# Mutating an antibody Fv against ThiS

The target is sulfur carrier protein ThiS from an Anaerolineae bacterium.

Target sequence: MRPCLWDKDEMSRIHNVPVRVNDKWDVPWREGMTVRDVLTACEFTHHHIVVSVNGDLVPPDEYDSRPVAEGDQVKVVHIIGGG

Starting Fv, numbered sequentially along each chain: VH: QVQLQESGPGLVKPSETLSLTCTVSGGSISKSLDDYGWIRQPPGKGLEWIGSIRSSGSTLYNPSLKSRVTISVDTSKNQFSLKMNSMTAADTAVYYCARMEWKVDKTTGDIIPTGKAYWGQGTLVTVSS VL: QSALTQPPSVSGAPGQRVAISCTGSSANIGAGNYVHWYQQLPRTAPKLLIYGNSNRASGVPDRFSGSQSGTSASLVITGLQPEDEADYFCQSVDYSLDAAVFGTGTKVTVL

The two are predicted to dock like this:
Amino acid sequence: MRPCLWDKDEMSRIHNVPVRVNDKWDVPWREGMTVRDVLTACEFTHHHIVVSVNGDLVPPDEYDSRPVAEGDQVKVVHIIGGG
Amino acid sequence: QVQLQESGPGLVKPSETLSLTCTVSGGSISKSLDDYGWIRQPPGKGLEWIGSIRSSGSTLYNPSLKSRVTISVDTSKNQFSLKMNSMTAADTAVYYCARMEWKVDKTTGDIIPTGKAYWGQGTLVTVSS
Amino acid sequence: QSALTQPPSVSGAPGQRVAISCTGSSANIGAGNYVHWYQQLPRTAPKLLIYGNSNRASGVPDRFSGSQSGTSASLVITGLQPEDEADYFCQSVDYSLDAAVFGTGTKVTVL
Repeated sequence: MRPCLWDKDEMSRIHNVPVRVNDKWDVPWREGMTVRDVLTACEFTHHHIVVSVNGDLVPPDEYDSRPVAEGDQVKVVHIIGGG
Repeated sequence: QVQLQESGPGLVKPSETLSLTCTVSGGSISKSLDDYGWIRQPPGKGLEWIGSIRSSGSTLYNPSLKSRVTISVDTSKNQFSLKMNSMTAADTAVYYCARMEWKVDKTTGDIIPTGKAYWGQGTLVTVSS
Repeated sequence: QSALTQPPSVSGAPGQRVAISCTGSSANIGAGNYVHWYQQLPRTAPKLLIYGNSNRASGVPDRFSGSQSGTSASLVITGLQPEDEADYFCQSVDYSLDAAVFGTGTKVTVL
């Protein structure tokens, strides 16, 4: 799984607070950015993931409509643990 | 107290379909984060994950079994089920159902296991003529 | 289907320390996923022993401990007791397969 695409030089040029992903990666924020946009930027395209934004679960049918704000904390994980 | 119980036939003829049901009591399947799985163990051998389902109906399957396995959930009956087609003697095993609980840590936002996992007692399925 | 590699058996006298390795790959251990450990007593269902790499499940004595480093995990039993004689399995998630994977299993014998 490849984490976010942005490098440190590009991040130093942004003026707003980025979206934080899995406490490891920053995605530059822009007006109108959705959860889907964050997932795409970080290449979390597999459909068996679970997502939270600031501790609130986001169901898959809301990825395209759920906005993210500057500085939001996004967590993405695969839950597979039958037993 | 949550308990899981497997039910279904203990004997299946070669080429036929295995159908097992896991009934959950003392807790509801409708919670969105728990993982419900089927695991099997051939006599004297190790554990093999067959597949898992969440209350939404979202499934994942062991790639080596995927072509012949279907797992389903019926939240109104608090049950989830396994169908496995084209059974052979190699499929003889104890079949377990299991539940693994997860939560969101409200301080960190992390999605983490709770430390609660439940297994049924297991049911031996023998494939024989 | 891949499995996590465990030694087939380990043994120790009562009171001694034993360790069980669980060796995987970058796709299934140390990838931000969790390793769990199960104890299986003879003729019983597995029971969760260690979850989330290092946390003991409820009722598990503190002589059991788990750890994860690199692409491997370890279960350690100190103060070995006769009732610890069982099979032990690690379990993780392999992200390349989108599958739960169990270790090959280790029989612990108390001498």

All structures and binding effects described here are computed, not measured.

## Heavy R54N and G109D, light V93M

Q: Heavy Arg54 hydrogen-bonds to target His48 and the Ile79 backbone, heavy Gly109's backbone bonds to target Ser52, and light Val93 touches target Ile80. What happens with heavy R54N and G109D plus light V93M?

A: Predicted affinity decreases, so the starting design stays. No reliable pose emerges. Losing the arginine's bonds may contribute, but no mutation is isolated.

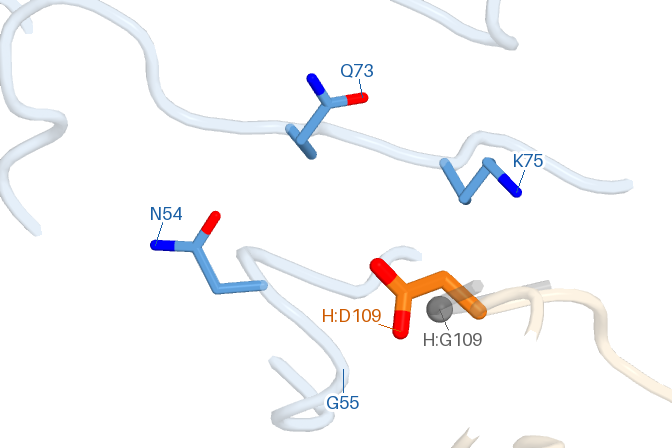
Heavy G109D, old side chain gray and new orange, with target Asn54, Gly55, Gln73 and Lys75 in blue. These views use one predicted model apiece and draw its polar contacts as dashes; some don't hold up in repeat predictions, and the text doesn't count them.

## Heavy D35Y, T108S and G109R

Q: Heavy Asp35 hydrogen-bonds to the target backbone at Gly81 and Gly82, while the backbones of heavy Thr108 and Gly109 bond to target Lys75 and Ser52. What do D35Y, T108S and G109R do?

A: Predicted affinity holds about level, and none is kept. Tyrosine meets target Ile79 and Ile80, serine retains the Lys75 bond, and arginine lies against Asn54, Gly55 and Gln73. Gains and losses may cancel.

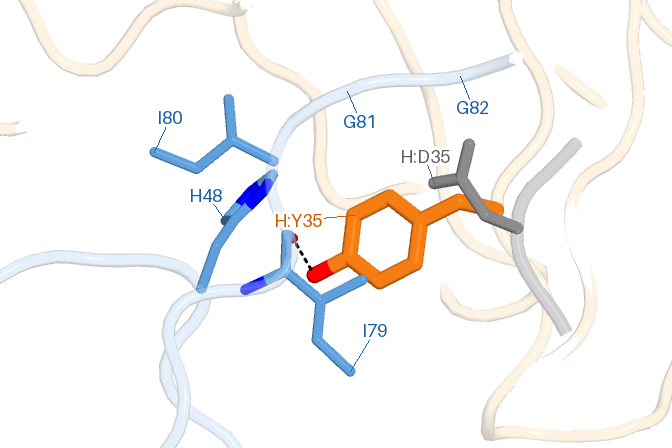
Heavy D35Y with target His48 and Ile79 through Gly82.

## Heavy D35I, G109Y and I111W

Q: Heavy Asp35 bonds to the target's glycine tail, heavy Gly109 bonds to target Ser52, and heavy Ile111 rests on target Val50 and Val77. How do D35I, G109Y and I111W fare?

A: Predicted affinity decreases sharply, and the candidate cannot be placed reliably. Isoleucine cannot make aspartate's side-chain bonds, and tryptophan may crowd the valines.

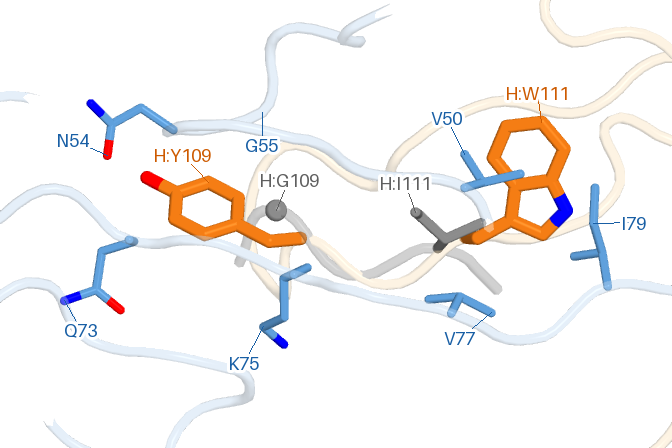
Heavy I111W and G109Y with target Val50, Asn54, Lys75 and Val77.

## Heavy W102M

Q: Heavy Trp102 lies against target Ile79. What follows from W102M?

A: A decrease in predicted affinity rules it out. The pose is uncertain, but flexible methionine may cover the isoleucine less well than a flat ring does.

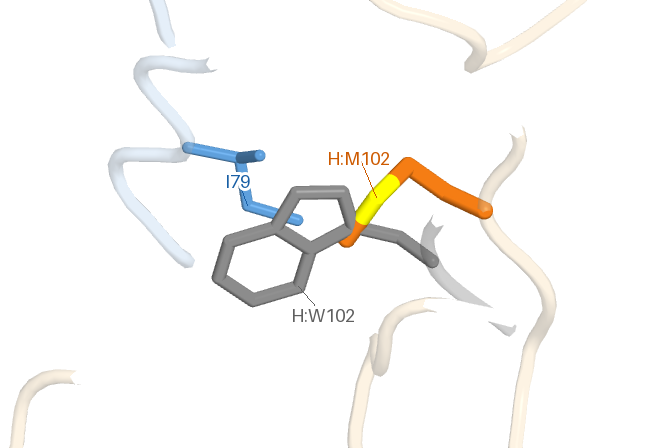
Heavy W102M with target Ile79.

## Heavy V104I

Q: Heavy Val104 touches target Gly55 and Leu57. What does the extra carbon of V104I do?

A: Predicted affinity is essentially unchanged, so valine stays. Isoleucine touches the same residues, and contacts gained elsewhere, including heavy Trp102 with target Val77, apparently add little.

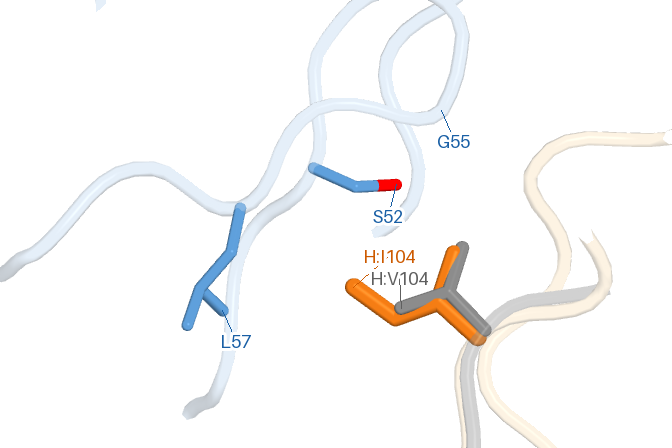
Heavy V104I with target Ser52, Gly55 and Leu57.

## Heavy W102F

Q: W102F shrinks the heavy-chain ring system that meets target Ile79. How does it compare?

A: Predicted affinity hardly moves, and the mutation is not adopted. Phenylalanine still contacts target Ile79. Given the methionine result, an aromatic face seems to matter more than tryptophan's full size.

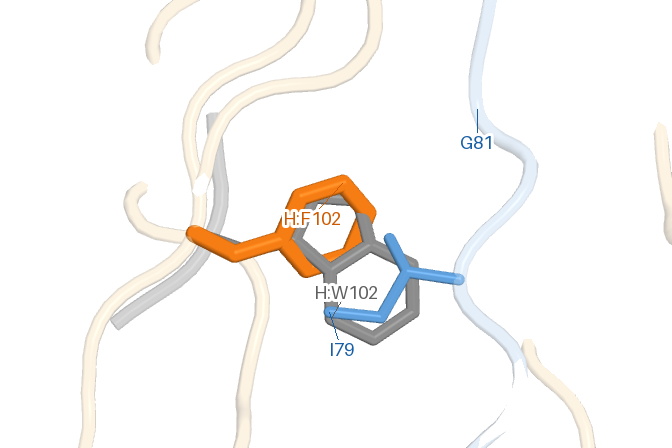
Heavy W102F with target Ile79 and Gly81.

## Heavy L33V

Q: Heavy Leu33 sits against target Val50 and Leu57. What comes of shortening it with L33V?

A: Predicted affinity increases, making this the best design so far. Valine only grazes target Val50, Pro59 and Ile79, but heavy Asp35 gains a hydrogen bond to target His48 and packing against His48 and Ile80. The smaller residue may let its loop, CDR-H1, settle more favorably.

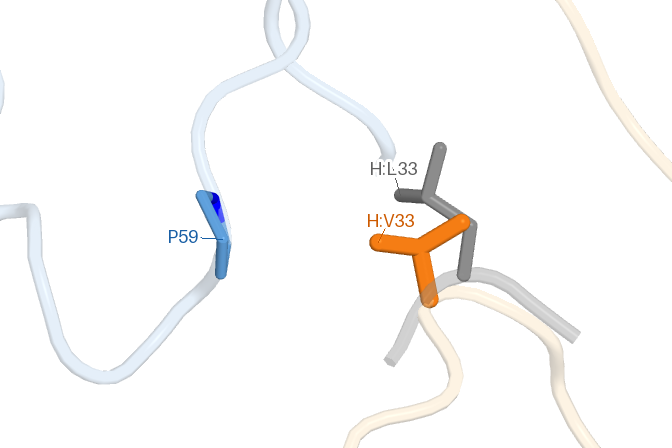
Heavy L33V with target Pro59, the old binder overlaid on the new pose.

## Heavy V104I with L33V in place

Q: Heavy Val104 still touches target Gly55 and Leu57. What does V104I do in this background?

A: Predicted affinity increases, and V104I is carried forward. Isoleucine now also reaches target Ser52, while heavy Arg54 gains bonds to the target backbone at His48 and Ile79. L33V may have positioned the interface so that the extra carbon becomes useful.

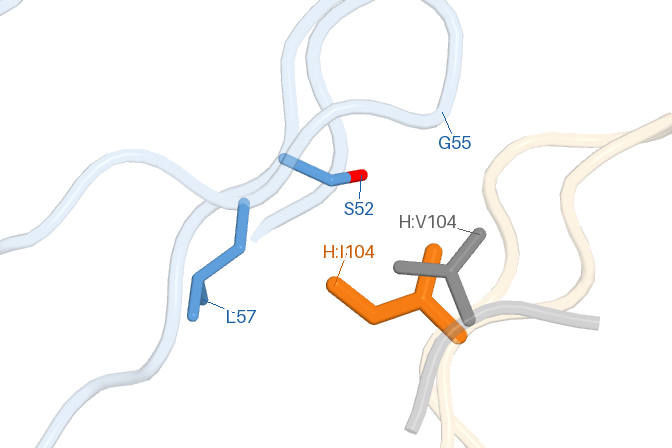
Heavy V104I with target Ser52, Gly55 and Leu57.

## Heavy D35Y, W102F and G109R

Q: Heavy Asp35 now contacts target His48, Ile80 and Gly81; heavy Trp102 meets target Val77, Ile79 and Gly83; and heavy Gly109 bonds to target Ser52. What if D35Y, W102F and G109R come together?

A: Predicted affinity increases, and all three join the best design so far. In a shifted pose, tyrosine hydrogen-bonds to target His48 and touches Ile79, phenylalanine covers Val50 and Ile79, and arginine touches Asn54 and bonds to Gln73. The rings may suit this hydrophobic patch while arginine reaches its polar edge, but the credit belongs to the group.

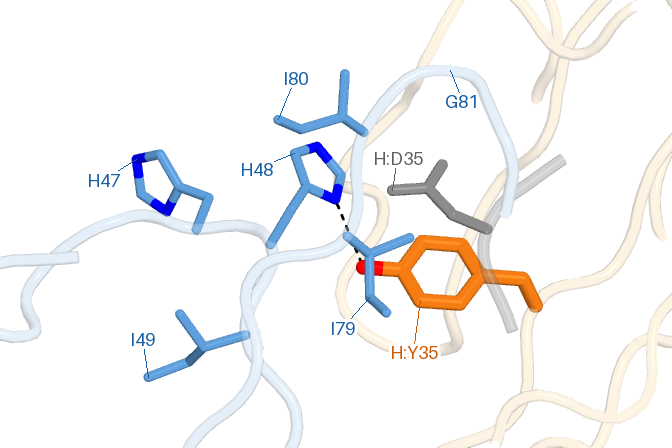
Heavy D35Y with target His48, Ile79, Ile80 and Gly81.

## Heavy S56R, T108S and P113V

Q: Heavy Ser56 has no stable target contact, heavy Thr108's backbone bonds to target Lys75, and heavy Pro113 grazes target Gly83. What do S56R, T108S and P113V change?

A: Predicted affinity stays similar, so none is retained. Arginine forms a salt bridge with target Asp61, serine preserves the backbone bond, and valine brushes target Ile79 and Gly83. The bridge may barely repay the cost of shedding water.

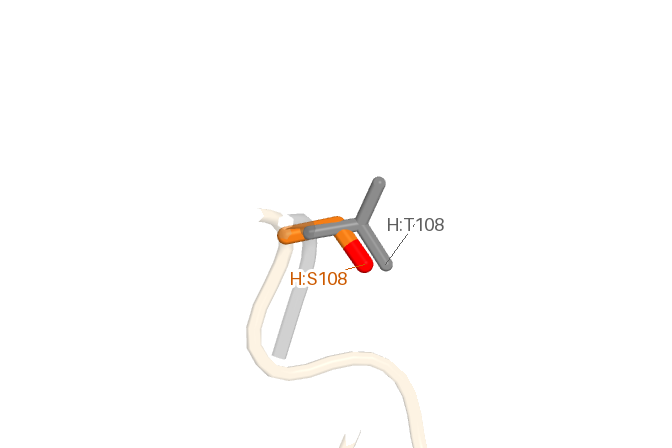
Heavy T108S, with no target residue near enough to draw.

## Heavy S56R

Q: Heavy Ser56, in CDR-H2, lacks a steady partner. How does S56R fare alone?

A: Predicted affinity decreases greatly, leaving no dependable pose. Heavy T108S, P113V or both apparently offset its cost in the previous candidate, though the contacts do not show how.

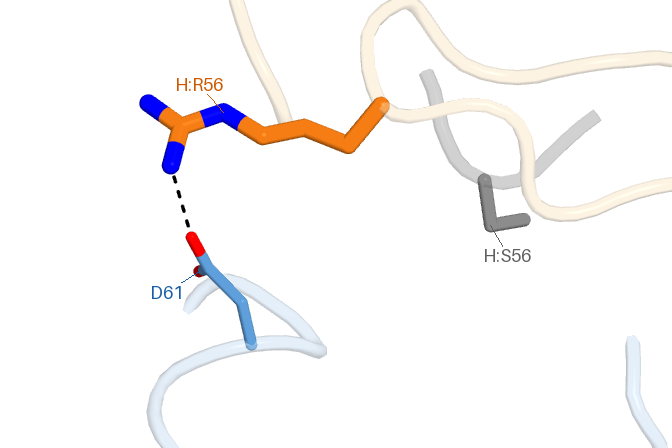
Heavy S56R with target Asp61.

## Heavy L60P

Q: Heavy Leu60 leans on target His48. What is the effect of L60P?

A: The decrease in predicted affinity is large. Proline still touches target His48, but the pose moves, heavy Tyr35 loses its bond to that histidine, and heavy Trp49 leaves target Gly81 and Gly82. Proline's constrained backbone may distort CDR-H2.

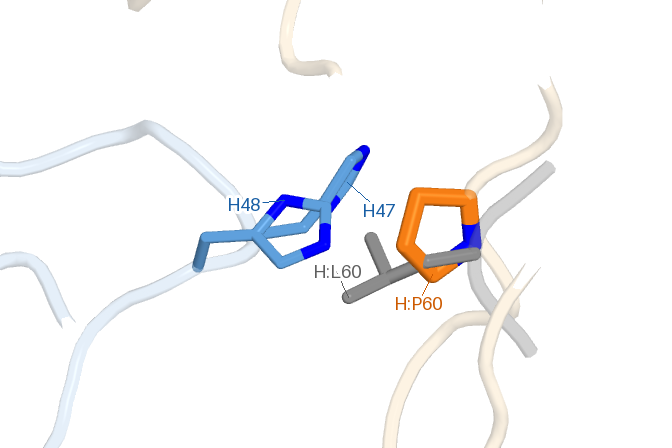
Heavy L60P with target His47 and His48, the old binder overlaid on the new pose.

## Heavy M100D, F102Y and R109N

Q: In heavy CDR-H3, Met100 touches target Gly82 and Gly83, Phe102 covers target Val50 and Ile79, and Arg109 meets target Asn54 and Gln73. What results from M100D, F102Y and R109N?

A: Predicted affinity decreases steeply. Aspartate and tyrosine add hydrogen bonds to the target tail's backbone, and asparagine keeps the bond to target Gln73. However, the pose shifts and heavy Tyr35 loses its bond to target His48. Burying polar groups may cost more than their new bonds return.

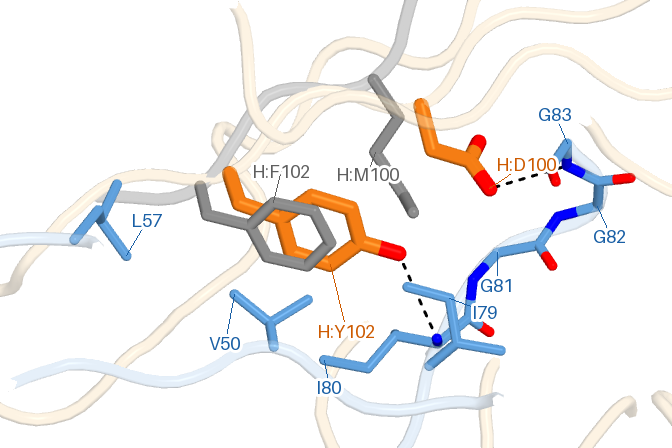
Heavy M100D and F102Y with target Val50, Leu57 and Ile79 through Gly83.

## Heavy S52E

Q: Heavy Ser52 lightly contacts target Gly82. What does S52E do?

A: It brings a large decrease in predicted affinity, with no trustworthy pose. A longer, charged side chain may not fit beside the target's tail.

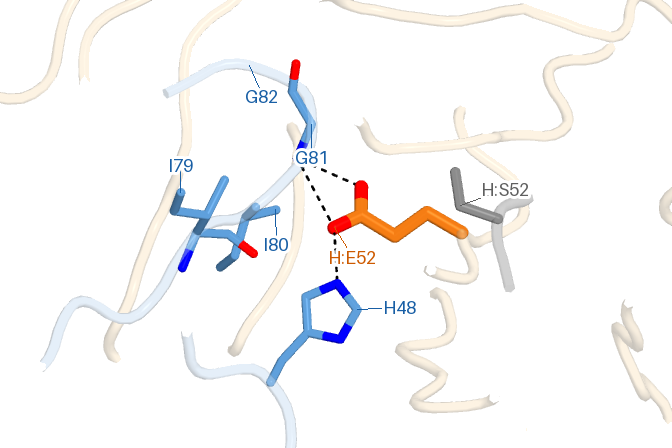
Heavy S52E with target His48 and Ile79 through Gly82.

## Heavy Y35M, M100H and F102L

Q: Heavy Tyr35 engages target His48 and Ile79, heavy Met100 meets target Gly82 and Gly83, and heavy Phe102 covers target Val50 and Ile79. How do Y35M, M100H and F102L compare?

A: Predicted affinity decreases markedly. Methionine touches target Ile79 and Gly81 but loses His48, histidine retains only Gly82, and leucine only Val50. Losing the tyrosine and phenylalanine rings is a plausible, unisolated cause.

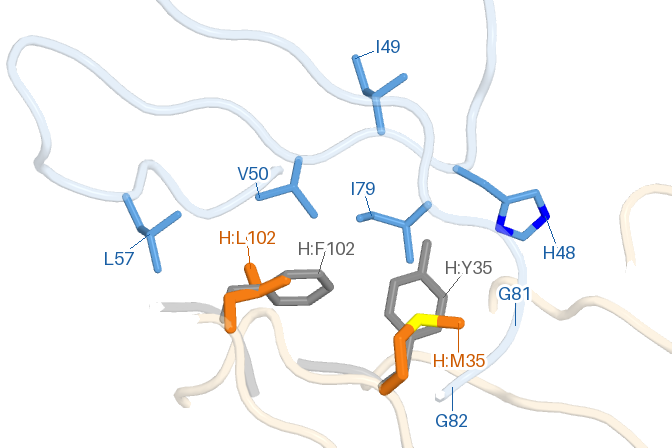
Heavy Y35M and F102L with target His48, Val50, Ile79 and Gly81.

## Heavy S32T

Q: Heavy Ser32 skims target Pro59 and Pro60. What happens when S32T adds a methyl group?

A: Predicted affinity decreases strongly, and the pose is unresolved. Such light contacts do not explain this, though branching might disturb CDR-H1.

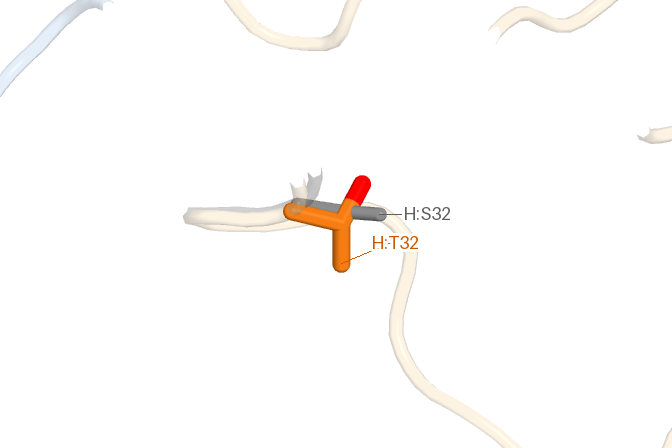
Heavy S32T, with no target residue near enough to draw.

## Light V93I, D98R and A100G

Q: Light Val93 touches target Ile80 and Gly83, light Asp98 grazes target Ile80 and Gly81, and light Ala100 shares a backbone hydrogen bond with target Gly81. What do V93I, D98R and A100G do?

A: Together they decrease predicted affinity substantially. In an altered pose, isoleucine meets target His78, Ile79 and Ile80, while arginine and glycine find no steady partner. The hold on the target's glycine tail probably loosens.

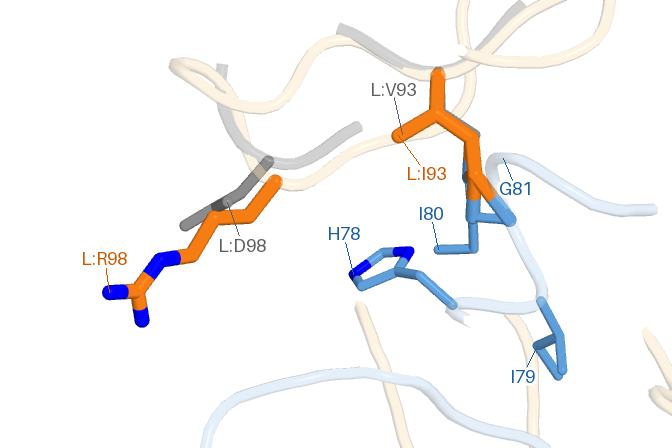
Light V93I and D98R with target His78 through Gly81, the old binder overlaid on the new pose.

## Heavy K31M

Q: Heavy Lys31 brushes target Pro59 and Asp61. What follows from K31M?

A: Predicted affinity decreases sharply, so lysine stays. No pose is convincing, but losing an attraction to negatively charged target Asp61 may contribute.

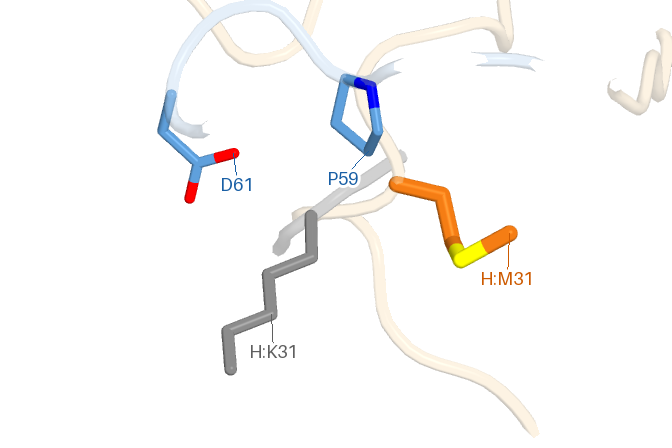
Heavy K31M with target Pro59 and Asp61, the variant overlaid on the earlier design's pose.

## Heavy L33V, D35Y, W102F, V104I and G109R

The best design overall carries these five mutations, with a confidently modelled interface and a large increase in predicted affinity over the start.

Final sequence: VH: QVQLQESGPGLVKPSETLSLTCTVSGGSISKSVDYYGWIRQPPGKGLEWIGSIRSSGSTLYNPSLKSRVTISVDTSKNQFSLKMNSMTAADTAVYYCARMEFKIDKTTRDIIPTGKAYWGQGTLVTVSS VL: QSALTQPPSVSGAPGQRVAISCTGSSANIGAGNYVHWYQQLPRTAPKLLIYGNSNRASGVPDRFSGSQSGTSASLVITGLQPEDEADYFCQSVDYSLDAAVFGTGTKVTVL

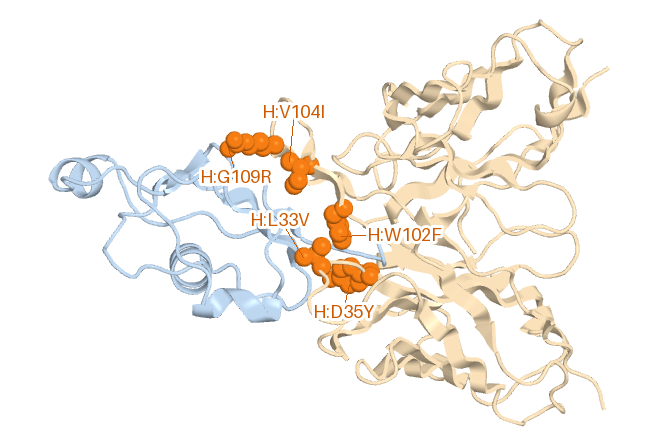
The final complex, target pale blue and binder pale orange, with mutated side chains as orange spheres.

## What the predictions favor against ThiS

The predictions favor hydrophobic cover for target Val50, Leu57, Val77 and Ile79. The heavy chain supplies it through compact Val33, an aromatic ring at 102, and isoleucines at 104 and 111.

Polar contacts border that patch: heavy Tyr35 bonds to target His48, heavy Arg109 to target Gln73, and heavy Asp110 pairs with target Lys75. The target's tail, Ile80 through Gly83, rests against heavy Trp49 and Met100 and light Val93 and Tyr95, with a backbone bond to light Ala100.

In the heavy chain, the predictions disfavor proline at 60, glutamate at 52, methionine at 102, and arginine at 56 on its own. Even lightly contacting Lys31 and Ser32 are sensitive. Overall fit appears to matter more than added hydrogen bonds, and a neutral mutation such as heavy V104I can become favorable once another part of the interface changes.